# Mutating an antibody against a DUF6881 protein

The starting design is an antibody Fv whose heavy chain (HC) and light chain (LC) both rest on a DUF6881 domain-containing protein from *Aeromicrobium choanae*.

Target: MRHLQVRWSHGSTDHQVMLYSEIDNDGYEIRKVDEYANGRLDLAGEGIETGSTGLGTERIPPMEEINVDPQSRAAPLDPVEFEQIWDRAKAWFDLP

Starting design: VH: QVHLQQSGAELMKPGASVKISCKATGYTFTGYAMEWVKQRPGHGLEWLGEIYPSDGDAHYNEKFKGKATFTTDTSSNTAYMQLSSLTSEDSAVYYCSRKQWISGRYYWGQGTSVTVSS VL: DIVMTQATPSIPVTPGESVSISCRSNKSLTRGNGSGYLYWFLQRPGQSPRLLIFRGSNRASGVPDRFSGSGSGTAFTLRISRVEAADVGIYFCLQILRKPKTFGAGTKLELK

Folding the sequences together gives this model.
Amino acid sequence: MRHLQVRWSHGSTDHQVMLYSEIDNDGYEIRKVDEYANGRLDLAGEGIETGSTGLGTERIPPMEEINVDPQSRAAPLDPVEFEQIWDRAKAWFDLP
Amino acid sequence: QVHLQQSGAELMKPGASVKISCKATGYTFTGYAMEWVKQRPGHGLEWLGEIYPSDGDAHYNEKFKGKATFTTDTSSNTAYMQLSSLTSEDSAVYYCSRKQWISGRYYWGQGTSVTVSS
Amino acid sequence: DIVMTQATPSIPVTPGESVSISCRSNKSLTRGNGSGYLYWFLQRPGQSPRLLIFRGSNRASGVPDRFSGSGSGTAFTLRISRVEAADVGIYFCLQILRKPKTFGAGTKLELK
């Protein structure tokens, strides 16, 4: 189980600027929070999906390979920090 | 800039095998799955499956298991698909494609035409 | 396998008109209240498919805002307002929720 955060540098207002992921040992995303420039959050996982956010159906690349892409900056994310972000996203949608 | 360059058209006899290539540039080849898609005139598009170049893990559409075999060569950033025991039903345009994880953007090769003469 | 149905094989249009293209699945493509795992592609004659819409309603980069996707569950629609001659081609839906990924048979948009 690992967690990562990704800053995605793009010129579009239609896409997230930060992505926070929980990834299982097989490389599949099991929870995700997307953050937009205005601070809006969307989440996917545990049977929940909001807005245009959904879990990836493909294995997530290693962080080093994500970072080869000049528009992406991936870094490790502490599991406790991920949990706090997840709880914040649930609160955004008034979820238990 | 992601680019997928496929090998040229193939004219084949029934019963033969053919191997098509898809050379990838502009991204980390081992970071993403490569997918293969078949298009026959009048029959639309069919997903054949995918392969992860990092470890060779492949997932086949059951309909094409045994017909198509995926491999990769990470030293040349090239994916391959072999079609075996060719029949006229294998006459199609074959695409390689790759989906970007974050943006959802799809990238497609230019297609490789395979014609199996009866 | 999830079966994707595009019931209309061809739609004749006049430039400037608006058109809707339907795609249905035999199983829900939506998890919870989220967007569908449904993509729309355009294939112009002699070209590879080009992504228009991903996950139900999200426009791909460089796609004009006159293209919009909508729907949920088992029913999805691509709407094209102010159709242009360059919009001629075959429109496919694709589901990516479950493997094997499956395409609709396509809807050809052609000028009257």
């Amino acid at each position: 189980m690992r967690h990562l955060q990704v800053r995605w540098s793009h010129g579009s207002t239609d896409h997230q600027v930060m992505l926070y992921s929980e990834i299982d040992n097989d490389g599949y995303e099991i929870r995700k929070v997307d953050e937009y420039a205005n601070g809006r959050l969307d989440l996917a996982g545990e049977g929940i999906e909001t807005g245009s956010t959904g879990l990836g159906t493909e294995r997530i690349p290693p962080m080093e390979e994500i970072n080869v892409d000049p528009q992406s900056r991936a870094a490790p994310l502490d599991p406790v920090e991920f949990e706090q972000i997840w709880d914040r996203a649930k609160a955004w949608f008034d979820l238990p | 800039q992601v680019h997928l360059q496929q090998s040229g058209a193939e004219l084949m006899k029934p019963g033969a095998s053919v191997k098509i290539s898809c050379k990838a540039t502009g991204y980390t080849f081992t970071g993403y799955a490569m997918e293969w898609v078949k298009q026959r005139p009048g029959h639309g598009l069919e997903w054949l499956g995918e392969i992860y170049p990092s470890d060779g893990d492949a997932h086949y559409n059951e309909k094409f298991k045994g017909k198509a075999t995926f491999t990769t060569d990470t030293s040349s950033n090239t994916a391959y698909m072999q079609l075996s025991s060719l029949t006229s039903e294998d006459s199609a345009v074959y695409y390689c494609s790759r989906k970007q994880w974050i943006s959802g953007r799809y990238y497609w090769g230019q297609g490789t035409s395979v014609t199996v003469s009866s | 396998d999830i079966v994707m149905t595009q019931a209309t094989p061809s739609i004749p249009v006049t430039p400037g008109e608006s058109v809707s293209i339907s795609c249905r699945s035999n199983k829900s493509l939506t998890r919870g209240n989220g967007s569908g795992y449904l993509y729309w592609f355009l294939q112009r004659p002699g070209q590879s498919p080009r992504l228009l819409i991903f996950r139900g309603s999200n426009r791909a980069s460089g796609v004009p805002d006159r293209f919009s996707g909508s729907g949920s569950g088992t029913a999805f629609t691509l709407r094209i307002s102010r159709v242009e001659a360059a919009d001629v081609g075959i429109y496919f839906c694709l589901q990516i929720l479950r493997k094997p990924k499956t395409f609709g048979a396509g809807t050809k948009l052609e000028l009257k």

Numbering runs sequentially along each chain, and residues without an HC or LC label belong to the target. The third HC loop covers a hydrophobic patch including Val6, Trp8 and Ile66, the second meets Arg59, and the first LC loop follows Glu49 through Thr57. All structures and binding changes here are computed, not measured. Each variant is built on, and compared with, the best design so far, called the template.

## 1. HC 101 and 102

HC Trp101 lies against Val6, Leu19, Ile60, Pro61 and Ile66, and HC Ile102 against Val6 and Trp8. Does binding survive HC tryptophan 101 to glycine and HC isoleucine 102 to glutamine intact?

No, predicted binding weakens greatly. No reliable pose emerges, plausibly because the pair strips away much of the hydrophobic patch's cover.

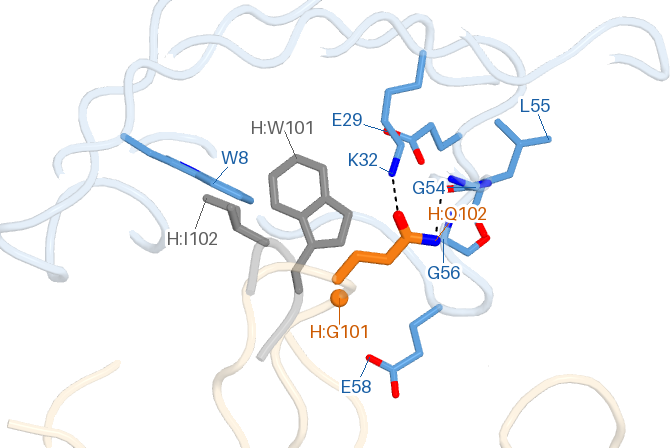
HC tryptophan 101 to glycine and isoleucine 102 to glutamine appear with Trp8, Glu29 and Lys32, old side chains gray, new ones orange and target residues blue. Dashes in these pictures mark polar contacts in a single prediction; the description keeps to bonds found in a majority of the models.

## 2. HC 35 and 102, LC 31

HC Glu35 sits near the like-charged Glu58, HC Ile102 touches Val6 and Trp8, and LC Arg31 touches Glu49. Do HC glutamate 35 to glutamine, HC isoleucine 102 to serine and LC arginine 31 to tyrosine represent an improvement?

No, a predicted regression. The pose is uncertain, but lost packing may outweigh any relief of charge repulsion.

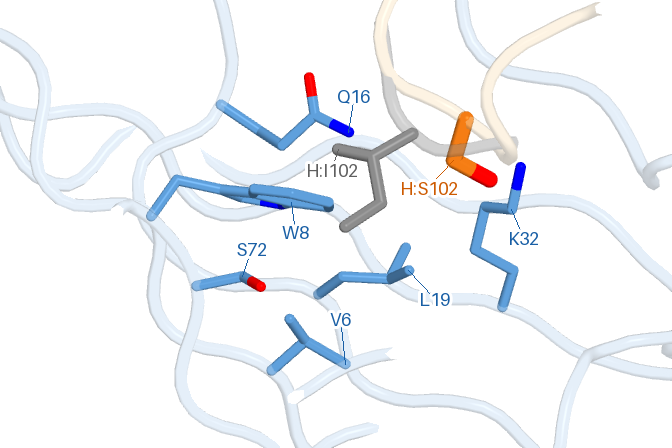
HC isoleucine 102 to serine is shown with Val6, Trp8 and Leu19.

## 3. LC 31 and 96

LC Arg31 rests on Glu49, while LC Ile96 grazes Thr57. Do LC arginine 31 to tyrosine and LC isoleucine 96 to methionine weaken or strengthen binding?

They weaken it, as modelled. The tyrosine hydrogen-bonds to the Gly47 backbone, and the methionine makes little contact. However, LC Gly34 and LC Ser35 lose hydrogen bonds to the Glu49 and Gly51 backbones, suggesting a poorer loop fit.

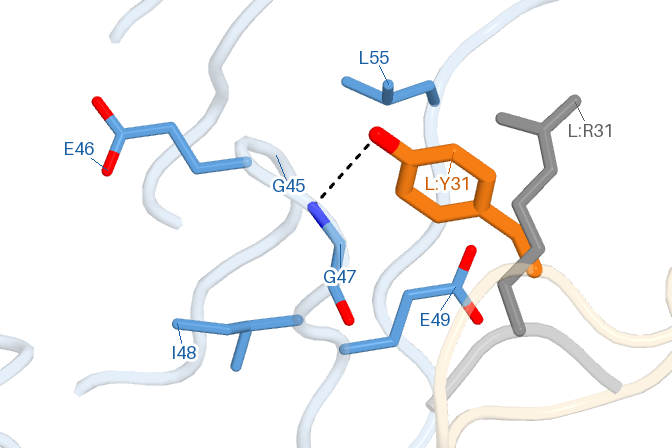
LC arginine 31 to tyrosine is shown with Gly47, Glu49 and Leu55.

## 4. HC 99 and 101, LC 101

HC Lys99 touches Glu58, HC Trp101 covers the hydrophobic patch, and LC Lys101 forms a salt bridge with Glu58. Is combining HC lysine 99 to glutamine, HC tryptophan 101 to phenylalanine and LC lysine 101 to arginine harmful or helpful?

Helpful, by prediction, and this becomes the template. The glutamine only brushes Glu58, the phenylalanine retains Ile60, Pro61 and Ile66, and the arginine keeps the bridge while adding hydrogen bonds to Thr57. This variant alone cannot apportion the credit.

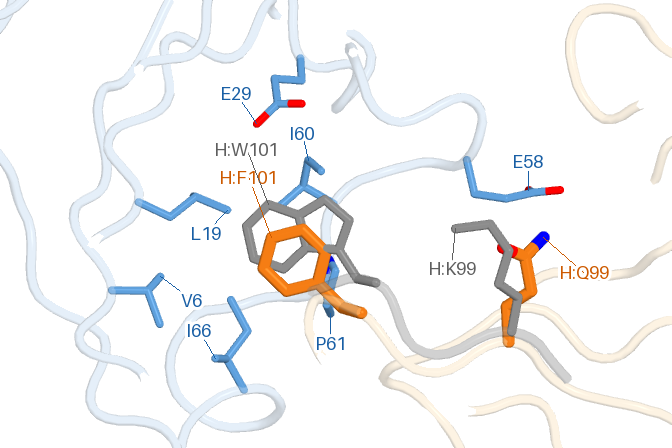
HC tryptophan 101 to phenylalanine and lysine 99 to glutamine appear with Glu58, Ile60, Pro61 and Ile66.

## 5. HC 55 and 99

HC Asp55 pairs with Arg59, and HC Gln99 brushes Glu58. Can you say whether HC aspartate 55 to glutamate with HC glutamine 99 to arginine raises binding?

It doesn't; it sharply lowers predicted binding. Both longer side chains may be hard to accommodate, though there is no dependable pose to check.

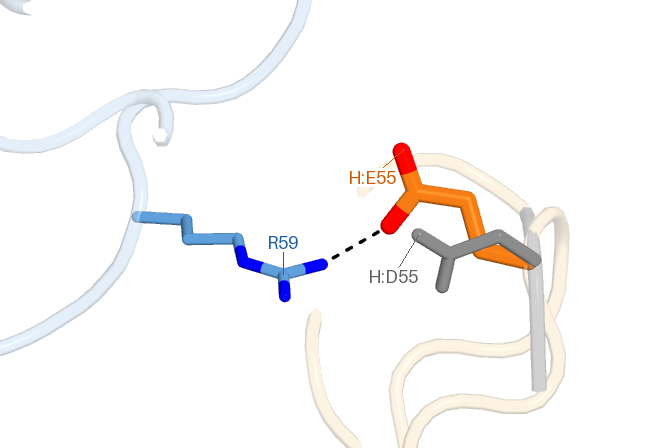
HC aspartate 55 to glutamate is shown with Arg59.

## 6. HC 33, LC 35 and 55

HC Ala33 grazes Glu58, LC Ser35 skims Glu49, Gly51 and Ser52, and LC Arg55 bridges to Glu49 and touches Gly54. Does binding survive HC alanine 33 to lysine, LC serine 35 to glutamine and LC arginine 55 to glutamine intact?

No, it is predicted to weaken greatly, and the binder cannot be placed reliably. Crowding at two small positions and a lost salt bridge are possible causes.

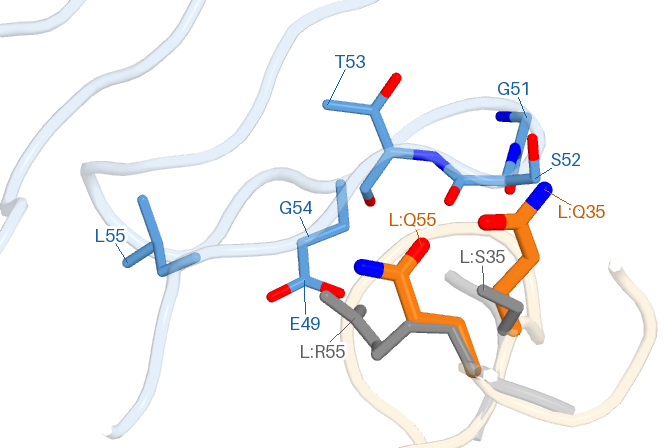
LC serine 35 and arginine 55, each changed to glutamine, are overlaid on the template's pose near Glu49, Gly51 and Gly54.

## 7. HC 101, LC 101

HC Phe101 contacts Ile60, Pro61 and Ile66, while LC Arg101 holds Thr57 and Glu58. Do HC phenylalanine 101 to tryptophan and LC arginine 101 to lysine represent an improvement?

No; predicted binding is about the same, and the template stays. The tryptophan also reaches Leu19, Ser21 and Glu29, while the lysine keeps only the salt bridge. HC Gln99 is this variant's sole difference from the start, so it probably accounts for most of variant 4's gain.

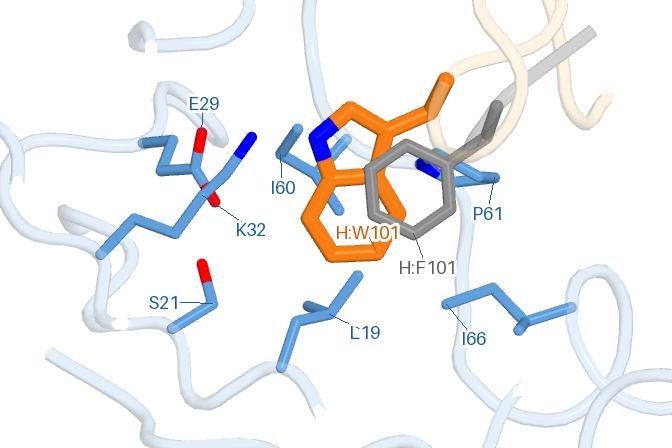
HC phenylalanine 101 to tryptophan is shown with Leu19, Ile60, Pro61 and Ile66.

## 8. HC 55, LC 33

HC Asp55 bridges to Arg59, and LC Asn33 scarcely reaches Glu49. Do HC aspartate 55 to glutamine and LC asparagine 33 to threonine weaken or strengthen binding?

They weaken computed binding. The threonine hydrogen-bonds to the Glu49 backbone, which apparently cannot compensate when neutral glutamine gives up the salt bridge.

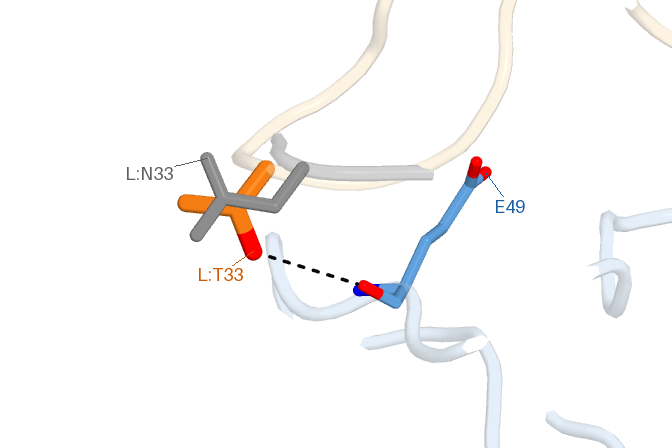
LC asparagine 33 to threonine is shown with Glu49.

## 9. HC 52, LC 37

HC Tyr52 lies against Arg59, hydrogen-bonding to its backbone and to Glu58. LC Tyr37 touches Thr57 and bonds to Glu49 and the Leu55 backbone. Are HC tyrosine 52 to aspartate and LC tyrosine 37 to arginine harmful or helpful?

Very harmful, by prediction, with no trustworthy pose. Complementary charges seemingly cannot replace rings that both pack and hydrogen-bond.

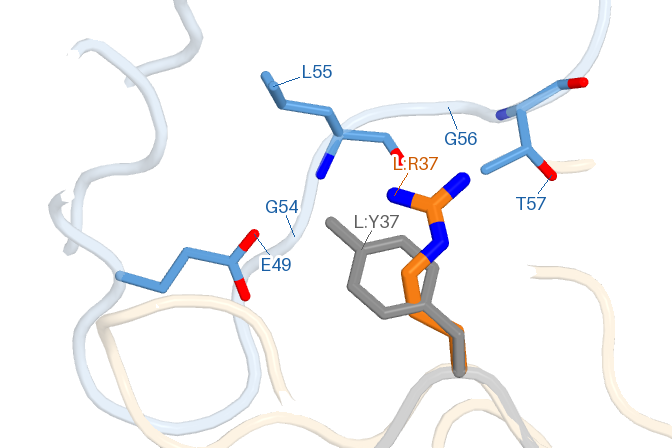
LC tyrosine 37 to arginine is overlaid on the template's pose near Glu49, Leu55 and Thr57.

## 10. HC 31, LC 97

HC Gly31 lightly meets Pro61, Pro62 and Glu65, and LC Leu97 grazes Thr57. Does HC glycine 31 to serine with LC leucine 97 to phenylalanine raise binding?

It doesn't; it lowers modelled binding. The serine rests against Glu65, and the phenylalanine finds no lasting contact. Hydrogen bonds lost elsewhere, from LC Asn58 to Ser52 and LC Lys99 to Tyr28, may contribute.

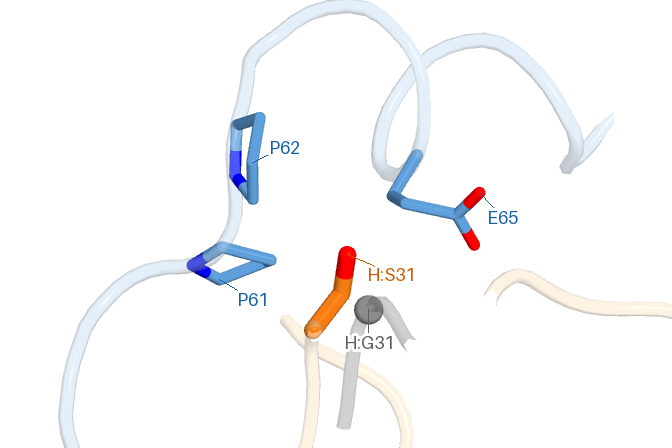
HC glycine 31 to serine is shown with Pro61, Pro62 and Glu65.

## 11. HC 104, LC 96

In the chains' third loops, HC Gly104 has no stable target contact, and LC Ile96 bonds to Thr57 through its own backbone. Does binding survive HC glycine 104 to glutamate and LC isoleucine 96 to arginine intact?

Yes, and it is predicted to improve, making this the template. The arginine packs against and hydrogen-bonds to Thr57 and bridges to Glu58. Positive charge plausibly suits a spot where HC Glu35 and HC Glu50 also approach Glu58. The new glutamate makes no stable target contact but could contribute indirectly.

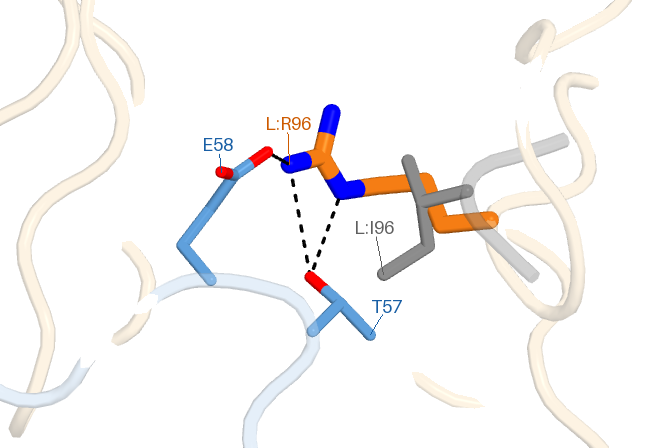
LC isoleucine 96 to arginine is shown with Thr57 and Glu58.

## 12. LC 35 and 101

LC Ser35 shares a backbone hydrogen bond with Gly51, and LC Arg101 holds Glu58 and the Thr57 backbone. Do LC serine 35 to isoleucine and LC arginine 101 to lysine represent an improvement?

No, a computed regression. The isoleucine keeps the backbone bond and adds packing, but the lysine and the side chain of LC Arg96 both release Thr57. Since variant 7 tolerates this lysine, the cost may depend on its new neighbor or come from the isoleucine.

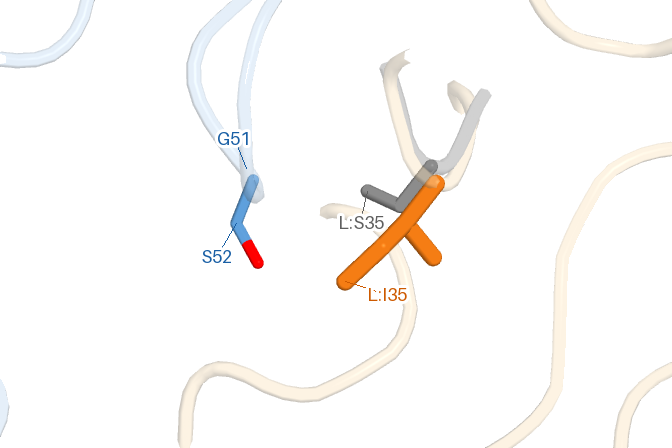
LC serine 35 to isoleucine is shown with Gly51 and Ser52.

## 13. HC 52, LC 58

HC Tyr52 engages Glu58 and Arg59, while LC Asn58 bonds to Ser52's side chain and backbone. Do HC tyrosine 52 to aspartate and LC asparagine 58 to glutamine weaken or strengthen binding?

They weaken predicted binding severely. The aspartate bridges to Arg59 but forfeits the ring's packing and hydrogen bonds, and the glutamine loses the backbone bond. Together with variant 9, this suggests the tyrosine matters.

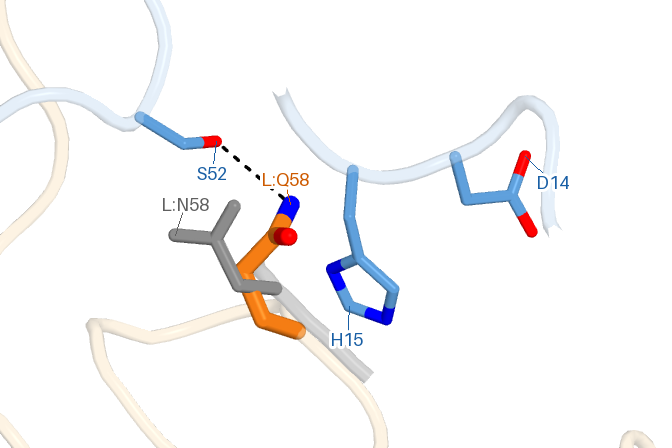
LC asparagine 58 to glutamine is shown with Asp14, His15 and Ser52.

## 14. HC 52, LC 55

HC Tyr52 holds Glu58 and Arg59; LC Arg55, near Lys32, touches Gly54 and bonds to the Ser52 backbone. Are HC tyrosine 52 to histidine and LC arginine 55 to lysine harmful or helpful?

Harmful, as modelled. The histidine still lies against Arg59 but lacks the tyrosine's hydrogen bonds, and the lysine bonds to the Gly54 backbone instead. HC Ser54 and HC Asp57 also release Arg59, so a looser hold there may be responsible.

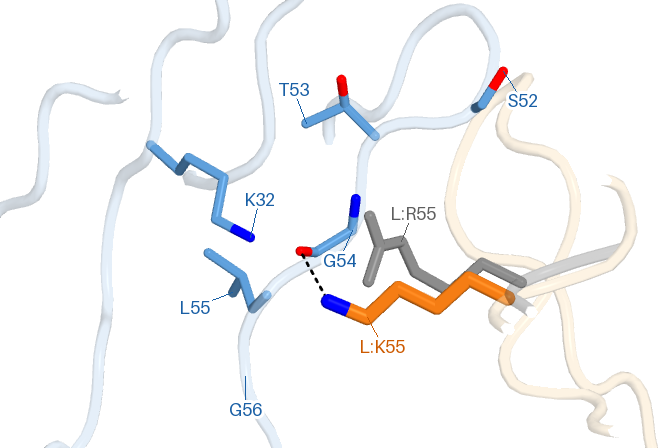
LC arginine 55 to lysine is shown with Lys32, Ser52 and Gly54.

## 15. LC 97 and 98

Neither LC Leu97 nor LC Arg98 consistently touches the target. Can you say whether LC leucine 97 to phenylalanine with LC arginine 98 to lysine raises binding?

It does, by prediction, and both are kept. Neither new residue has a lasting target contact, so the cause is unclear, though LC Thr30, LC Arg31 and LC Ser35 gain hydrogen bonds to Glu49 or Gly51. The same phenylalanine appears in variant 10, so context probably matters.

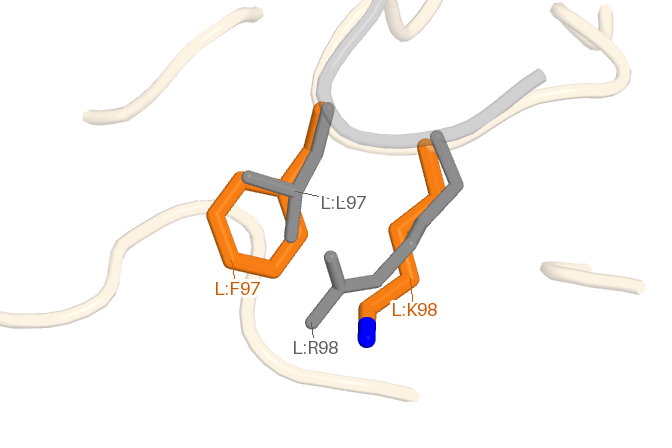
LC leucine 97 to phenylalanine and arginine 98 to lysine appear with no target residue close enough to draw.

## What this target wants

Variant 15 is the overall best, with predicted binding far better than the start's. It carries Gln99, Phe101 and Glu104 in HC, and Arg96, Phe97, Lys98 and Arg101 in LC.

Final design: VH: QVHLQQSGAELMKPGASVKISCKATGYTFTGYAMEWVKQRPGHGLEWLGEIYPSDGDAHYNEKFKGKATFTTDTSSNTAYMQLSSLTSEDSAVYYCSRQQFISERYYWGQGTSVTVSS VL: DIVMTQATPSIPVTPGESVSISCRSNKSLTRGNGSGYLYWFLQRPGQSPRLLIFRGSNRASGVPDRFSGSGSGTAFTLRISRVEAADVGIYFCLQRFKKPRTFGAGTKLELK

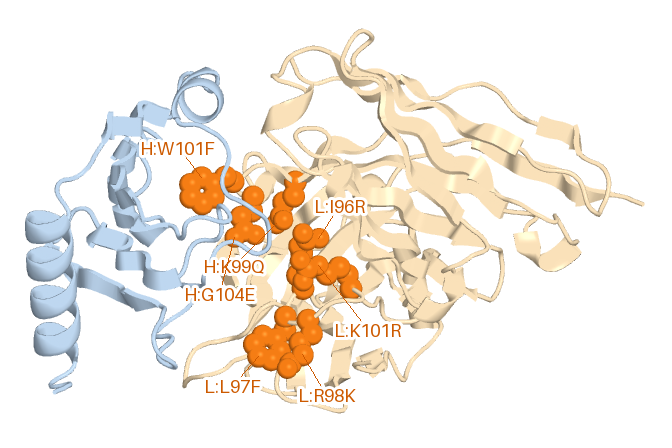
The final complex shows the target pale blue, the binder pale orange and side chains differing from the start as orange spheres.

The predictions favor phenylalanine or tryptophan at HC 101 beside a hydrophobic HC Ile102, covering the nonpolar patch. Around Thr57 and Glu58 they favor glutamine at HC 99 and arginines at LC 96 and 101, and at Arg59 they favor HC Tyr52 and the short, acidic HC Asp55. LC Tyr37, LC Arg55, LC Asn58 and a small LC Ser35 supply hydrogen bonds along Glu49 through Leu55.

Because the mutations come in groups, individual preferences remain inferences. Still, the predictions argue against small or polar residues on the hydrophobic patch, trading interface tyrosines for charges, and adding contacts at the expense of hydrogen bonds to the target's backbone.